A nanobody against a Skermania cupredoxin-domain protein

The target was a cupredoxin domain-containing protein from Skermania sp. ID1734, or possibly one domain of it.

Target sequence: MSASHANSGVSAGPEIVISSYTFSQPATVQAGRTLTVVNQDQVAHTVTADSGNAFNVVVGPGQEDTFTAPARPGRYPFHCTYHSRMHGELIVS

The site spanned strand residues, including Asn56 and Val58, and loops bearing Val43, Ala44, Gly60, Gln63 and Tyr82. The binder was a 115-residue nanobody, numbered sequentially along its chain rather than by an antibody scheme.

Starting design: EVQLVESGGGLVQAGESLRLSCAASGSTDSILYVGWYRQPPGKQREGVAAIDFNDRLTYAESVKGRFAISKANAKNTVYLQMNSLRPEDTAVYYCKVIEMWNIYWGQGTQVTVSS

Every structure and outcome here was computed, and none was measured in a laboratory. Each trial made one or more binder mutations in the incumbent, the best design up to that point, and was judged against it.

Trial 1 made W101F in CDR3, where the binder's Trp101 lay against the target's Val43. For this binder, the mutation was predicted to help binding, and it was kept. Phe101 still touched Val43, and the framework's Tyr37 gained a hydrogen bond to the target's Asp65. The smaller ring may have covered the valine adequately while letting the binder settle differently.

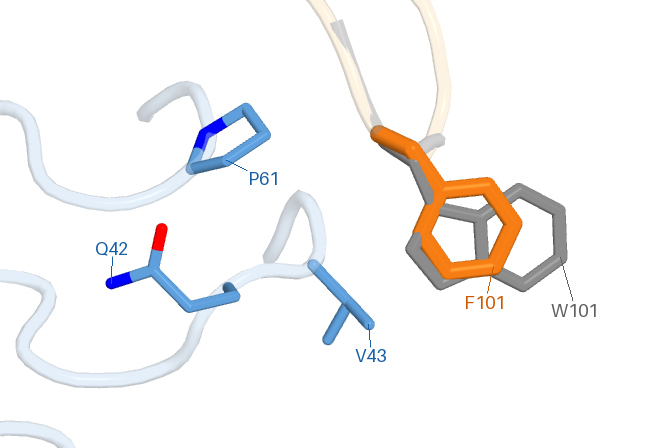
W101F near the target's Gln42, Val43 and Pro61, with the old side chain gray, the new one orange and target residues blue. Throughout, dashed lines are the polar contacts of just the one model drawn; a bond that most other predictions lack is treated as absent in the text.

Trial 2 paired L32A in CDR1 with I98N in CDR3. Leu32 had rested on the target's Tyr82, and Ile98 on its Val58 and Gly60. Compared with the incumbent, the pair was predicted to reduce affinity sharply. No reliable binding pose emerged. Both mutations removed nonpolar surface, a plausible cause, but their effects could not be separated.

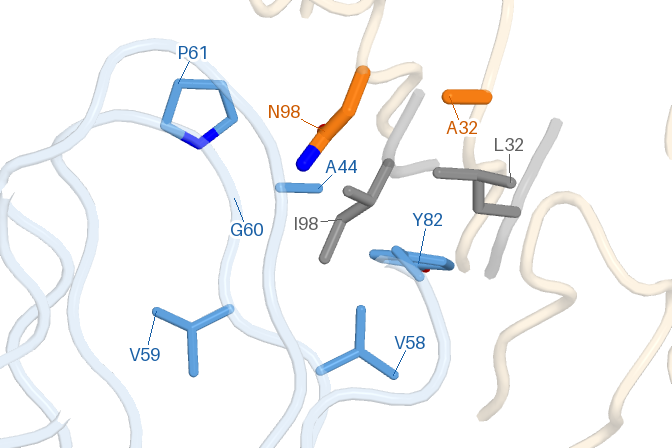
I98N and L32A with the target's Ala44, Val58, Val59, Gly60, Pro61 and Tyr82.

Trial 3 made M100F in CDR3. Met100 had nestled against the target's Val43, Ala44 and Tyr82, with a backbone-to-backbone hydrogen bond to Ala44. The prediction flagged this variant as probably far looser than the incumbent. Phe100 kept that bond and Val43 and reached the target's His83, but no longer packed against Ala44 or Tyr82. A rigid ring apparently could not follow the surface as flexible methionine did.

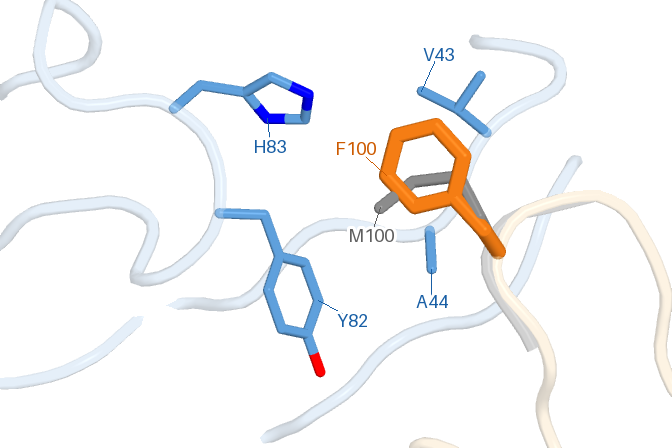
M100F with the target's Val43, Ala44, Tyr82 and His83.

Trial 4 made Y33M in CDR1, where Tyr33 leaned on the target's Val58. Taken alone, the variant was expected to bind less tightly than the incumbent. Met33 touched the same valine, so the contacts offered no clear explanation.

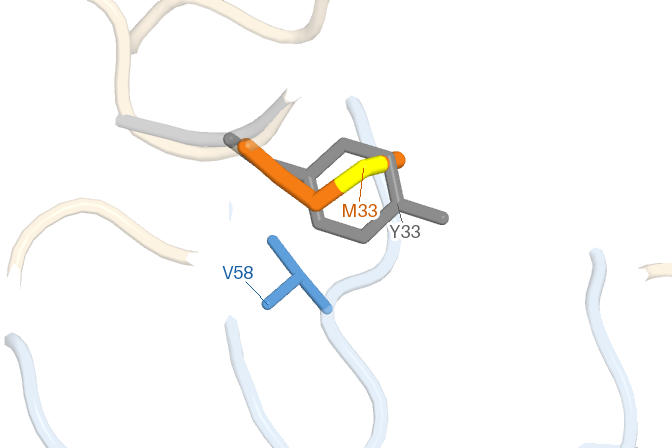
Y33M beside the target's Val58.

Trial 5 combined F53L in CDR2 with K96Y in CDR3. Phe53 had lain against the target's Tyr82, while Lys96 only grazed its Gln63. Predicted binding worsened greatly, and the complex could not be modelled with confidence. The pair removed a ring at one position and swapped a positive charge for a ring at the other, and either could have been responsible.

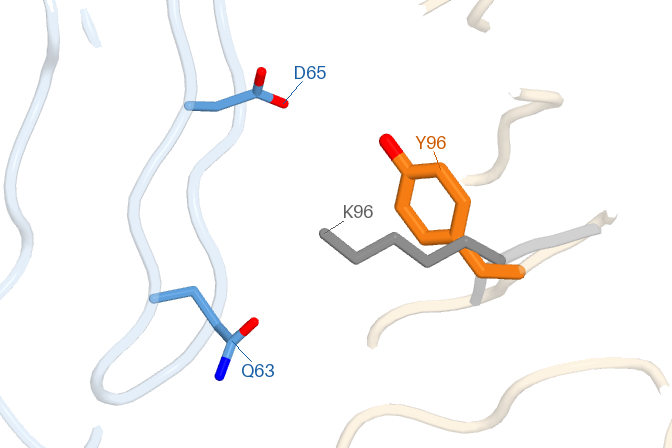
K96Y, laid onto the earlier design's pose, near the target's Gln63 and Asp65.

Trial 6 made D52P in CDR2, where the binder's Asp52 hydrogen-bonded to the target's Asn56. The mutation was predicted to hinder binding severely, leaving no trustworthy pose. Proline's side chain cannot make that bond, and its ring restricts the backbone, so it may also have distorted the loop.

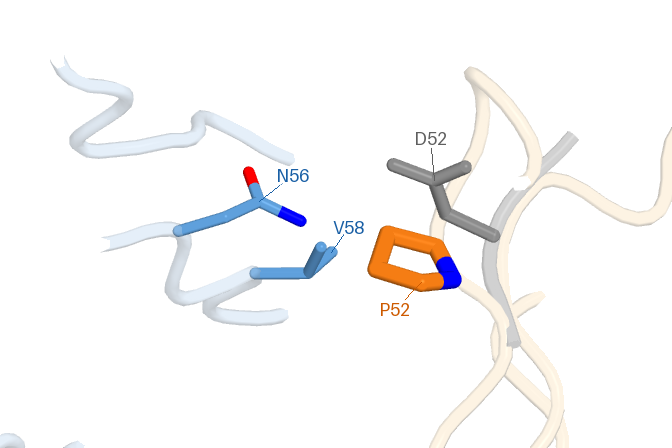
D52P, laid onto the earlier design's pose, near the target's Asn56 and Val58.

Trial 7 made F53G, removing the binder side chain that met the target's Tyr82. Relative to the incumbent, it was predicted to lower affinity greatly. The binder found no convincing placement. Glycine gave up the ring contact but also allowed more backbone freedom, which may have unsettled CDR2.

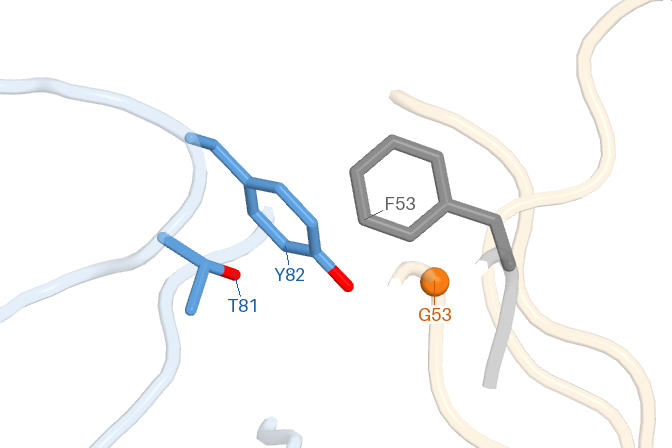
F53G, laid onto the earlier design's pose, near the target's Thr81 and Tyr82.

Trial 8 combined Y33M with I103Q in CDR3. Tyr33 had touched the target's Val58, and Ile103 its Gln63. The prediction marked the pair as probably tighter, and it became the incumbent. Met33 stayed on Val58, while Gln103 both packed against Gln63 and hydrogen-bonded to it. Elsewhere, the binder's Tyr37 packed against the target's Asp65, Lys96 formed a salt bridge with that aspartate, and Ile98 reached the target's Val59. Since Y33M alone had lost ground, the gain probably depended on I103Q, whose amide suited a polar partner, though the mutations may have worked together.

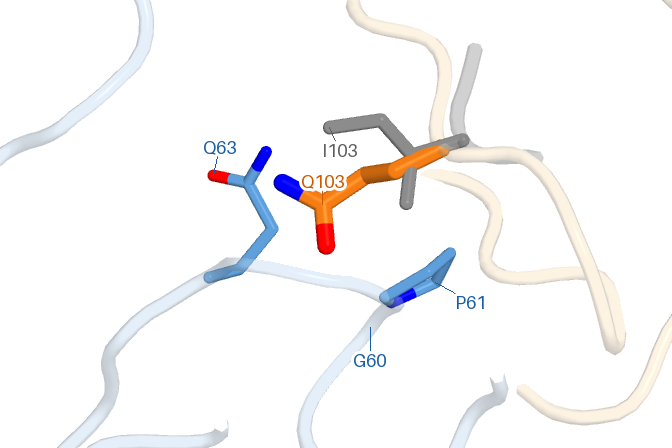
I103Q with the target's Gly60, Pro61 and Gln63.

Trial 9 made M100I, again replacing the methionine that met the target's Val43, Ala44 and Tyr82. On its own, this variant was expected to hold the target less tightly. Ile100 preserved the backbone bond to Ala44 but none of the packing. Shorter and branched near the backbone, it probably lacked methionine's reach.

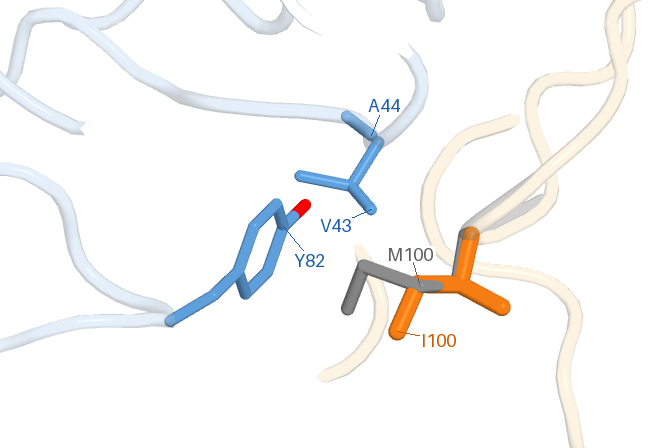
M100I with the target's Val43, Ala44 and Tyr82.

Trial 10 paired L32K with F101Y. Leu32 had been in contact with the target's Tyr82, and Phe101 with its Val43. Modelled binding deteriorated badly, with no dependable pose. A charge and a hydroxyl had been added at nonpolar contacts, where either might have been costly to bury.

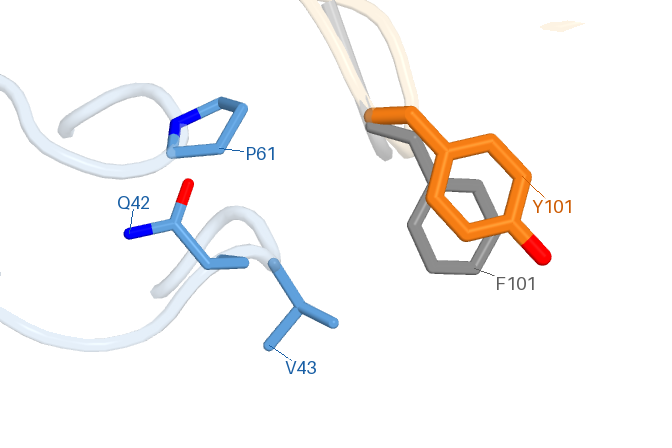
F101Y, laid onto the earlier design's pose, near the target's Gln42, Val43 and Pro61.

Trial 11 made F53S, exchanging the binder's ring against the target's Tyr82 for a small polar side chain. For this binder, the mutation was predicted to help binding, and it was carried forward. Ser53 had no consistent contact with the target, so contacts did not explain the gain. The ring was evidently dispensable here. Serine may have preserved the loop's shape better than glycine, although F53G had been tried before Met33 and Gln103 were in place.

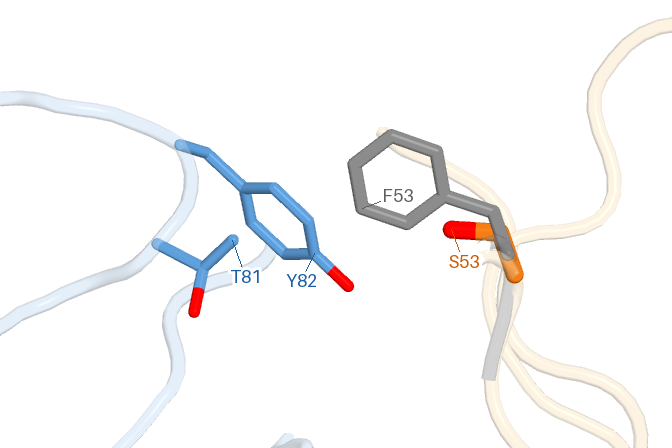
F53S near the target's Thr81 and Tyr82.

Trial 12 made R56S in CDR2. The binder's Arg56 had hydrogen-bonded to the backbone of the target's Gly52 and Phe55 and lain along its Asn53 and Asn56. Compared with the incumbent, the mutation was predicted to cut affinity steeply. Ser56 managed only a hydrogen bond to Asn56, and the binder's Met100 lost its packing on the target's Ala44. Serine was probably too short to replace either arginine's backbone bonds or its broad contact.

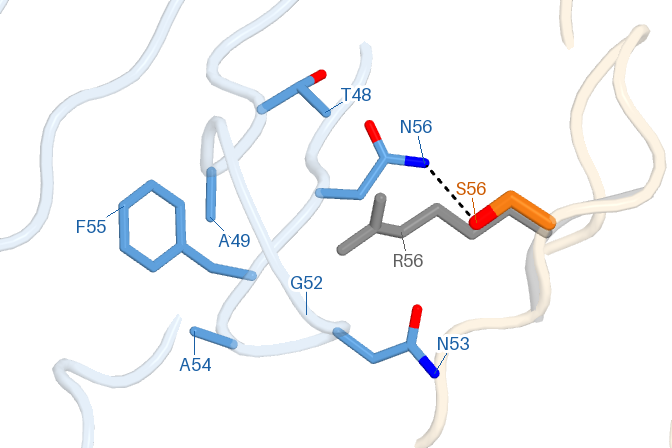
R56S with the target's Gly52, Asn53, Phe55, Asn56 and nearby residues.

Trial 13 made I98L, at the binder residue lying across the target's Val58, Val59 and Gly60. The prediction flagged it as probably much looser. Leu98 kept Val58 and Gly60 but traded Val59 for Ala44. The binder also lost the packing of Met33 on Val58 and of Tyr37 on Asp65, along with the Lys96 salt bridge. Leucine and isoleucine differ only in where they branch, which suggested that the exact shape here seated the neighbouring contacts.

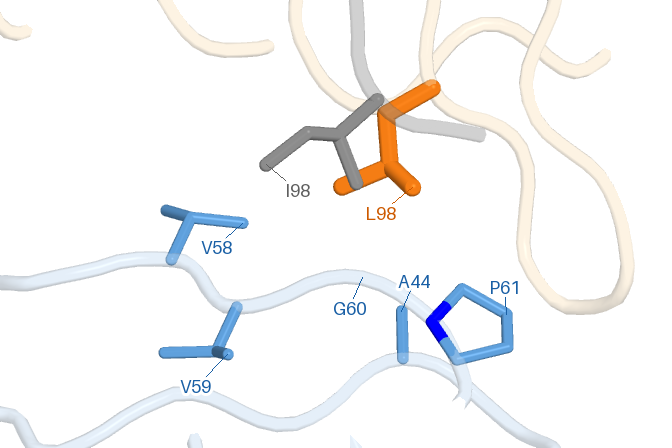
I98L with the target's Ala44, Val58, Val59, Gly60 and Pro61.

Trial 14 made Q103S. In this incumbent, Gln103 packed against the target's Gln63, though the earlier hydrogen bond was no longer seen. Taken alone, the variant was expected to bind far less tightly. Ser103 did hydrogen-bond to Gln63, but the binder shifted. Tyr37 lost its packing on the target's Asp65, Lys96 its salt bridge, and Met100 its packing on Ala44. Glutamine's length therefore seemed to matter, and a hydrogen bond alone did not replace it.

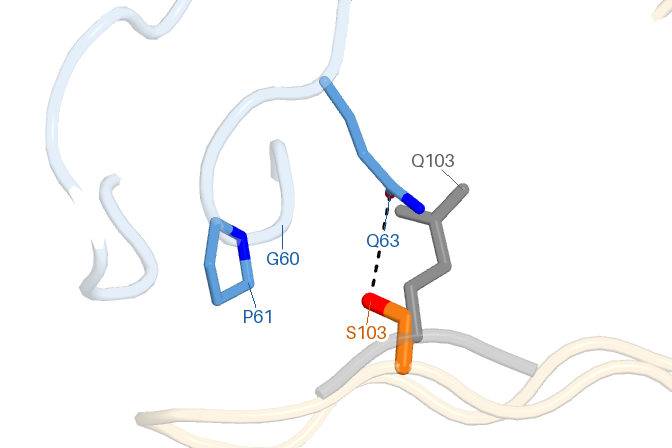
Q103S with the target's Gly60, Pro61 and Gln63.

Trial 15 made E99W in CDR3, where Glu99 merely brushed the target's Ala44 and Pro61. Predicted binding fell steeply, and no credible pose remained. Such slight contacts did not account for this. The bulky ring, or the lost charge, may have disturbed the loop between the binder's Ile98 and Met100.

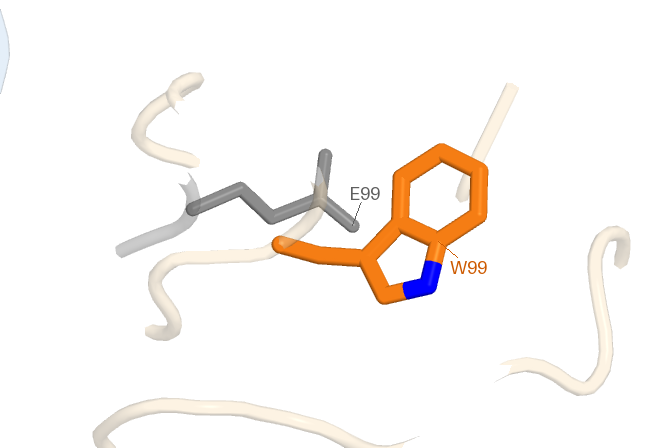
E99W laid onto the earlier design's pose, with no target residue close enough to be drawn.

Trial 16 made R56L, replacing the arginine that bonded to the backbone of the target's Gly52 and Phe55 and touched its Asn53 and Asn56. The mutation was predicted to hinder binding, though less severely than R56S. Leu56 retained only packing against Asn56. Its nonpolar bulk may have stood in for part of arginine's chain, but it could not supply the hydrogen bonds.

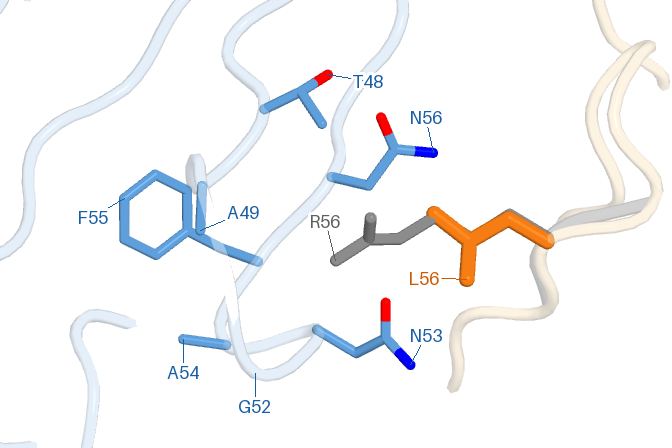
R56L with the target's Gly52, Asn53, Phe55, Asn56 and nearby residues.

Trial 17 made L32A by itself, shortening the leucine that rested on the target's Tyr82. Against the incumbent, it was predicted to reduce affinity greatly. Ala32 still touched Tyr82 and even gained a hydrogen bond to it through the backbone. A methyl group presumably covered too little of the ring for that bond to compensate.

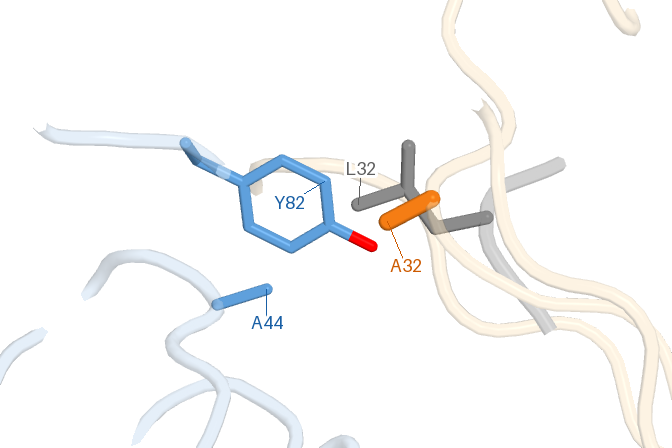
L32A with the target's Ala44 and Tyr82.

Trial 18 made L32V at the same contact with the target's Tyr82. The prediction marked it as probably far looser than the incumbent. Val32 reached Tyr82, but the binder's position shifted. Together with the alanine result, this suggested that the contact needed leucine's length as well as its nonpolar character.

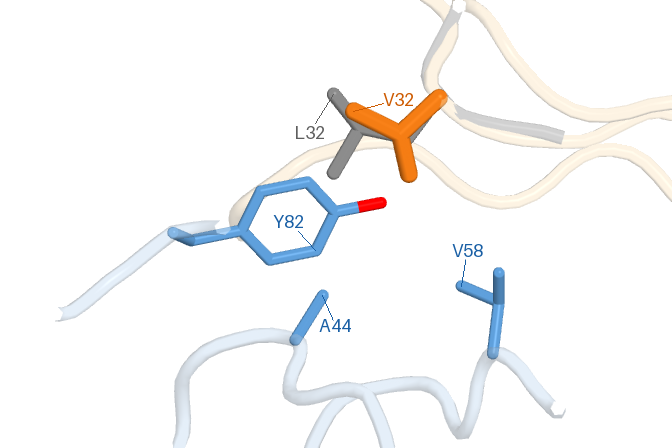
L32V with the target's Ala44, Val58 and Tyr82.

Trial 19 combined R56I with I98V. Arg56 had engaged the target's Gly52, Asn53, Phe55 and Asn56, and Ile98 its Val58, Val59 and Gly60. This variant was expected to bind much less tightly, and its pose could not be established. The pair removed arginine's hydrogen-bonding group and trimmed a closely fitted side chain, so neither mutation could be singled out.

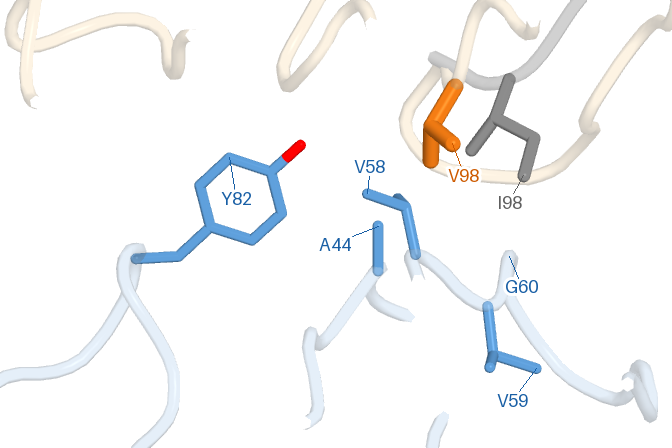
I98V with the target's Ala44, Val58, Val59, Gly60 and Tyr82.

The best design overall came from trial 11 and carried Y33M, F53S, W101F and I103Q. It was predicted to bind far better than the starting design, and its interface was modelled with confidence.

Final design: EVQLVESGGGLVQAGESLRLSCAASGSTDSILMVGWYRQPPGKQREGVAAIDSNDRLTYAESVKGRFAISKANAKNTVYLQMNSLRPEDTAVYYCKVIEMFNQYWGQGTQVTVSS

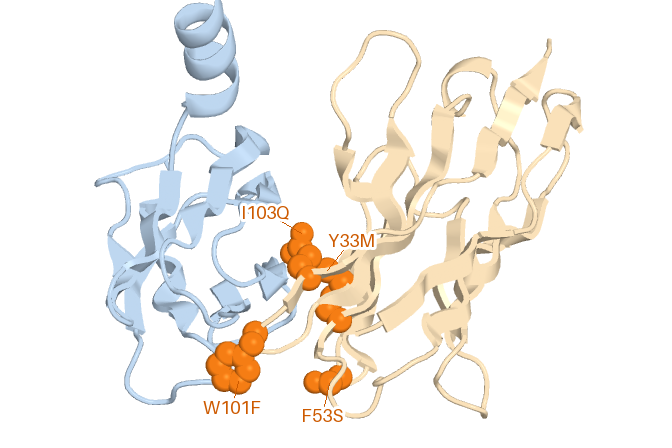
The whole final complex, with the target pale blue, the binder pale orange and side chains that differ from the start as orange spheres.

The predictions favored closely fitted nonpolar side chains at the heart of this interface: the binder's Ile98 across the target's Val58, Val59 and Gly60, Met100 against Val43, Ala44 and Tyr82, Leu32 on Tyr82, and Phe101 on Val43. Met33 covered Val58, but was favored only in company with Gln103.

Around these, the predictions favored polar side chains that could reach their partners. The binder's Arg56 bonded to the backbone of the target's Gly52 and Phe55, while its Asp52 bonded to the target's Asn56 and its Thr58 to that residue's backbone. The binder's Gln103 lay against the target's Gln63, and its Tyr37 and Lys96 engaged Asp65, although the separate worth of those Asp65 contacts was not tested. Binder position 53 did well with serine and needed no steady target contact.

The predictions argued against shortening binder positions 32, 56 or 103, altering the branching at 98, or putting a ring or an isoleucine at 100. They also disfavored proline at 52, glycine at 53 and tryptophan at 99. A new hydrogen bond did not rescue the variants that gave up side-chain reach to make it.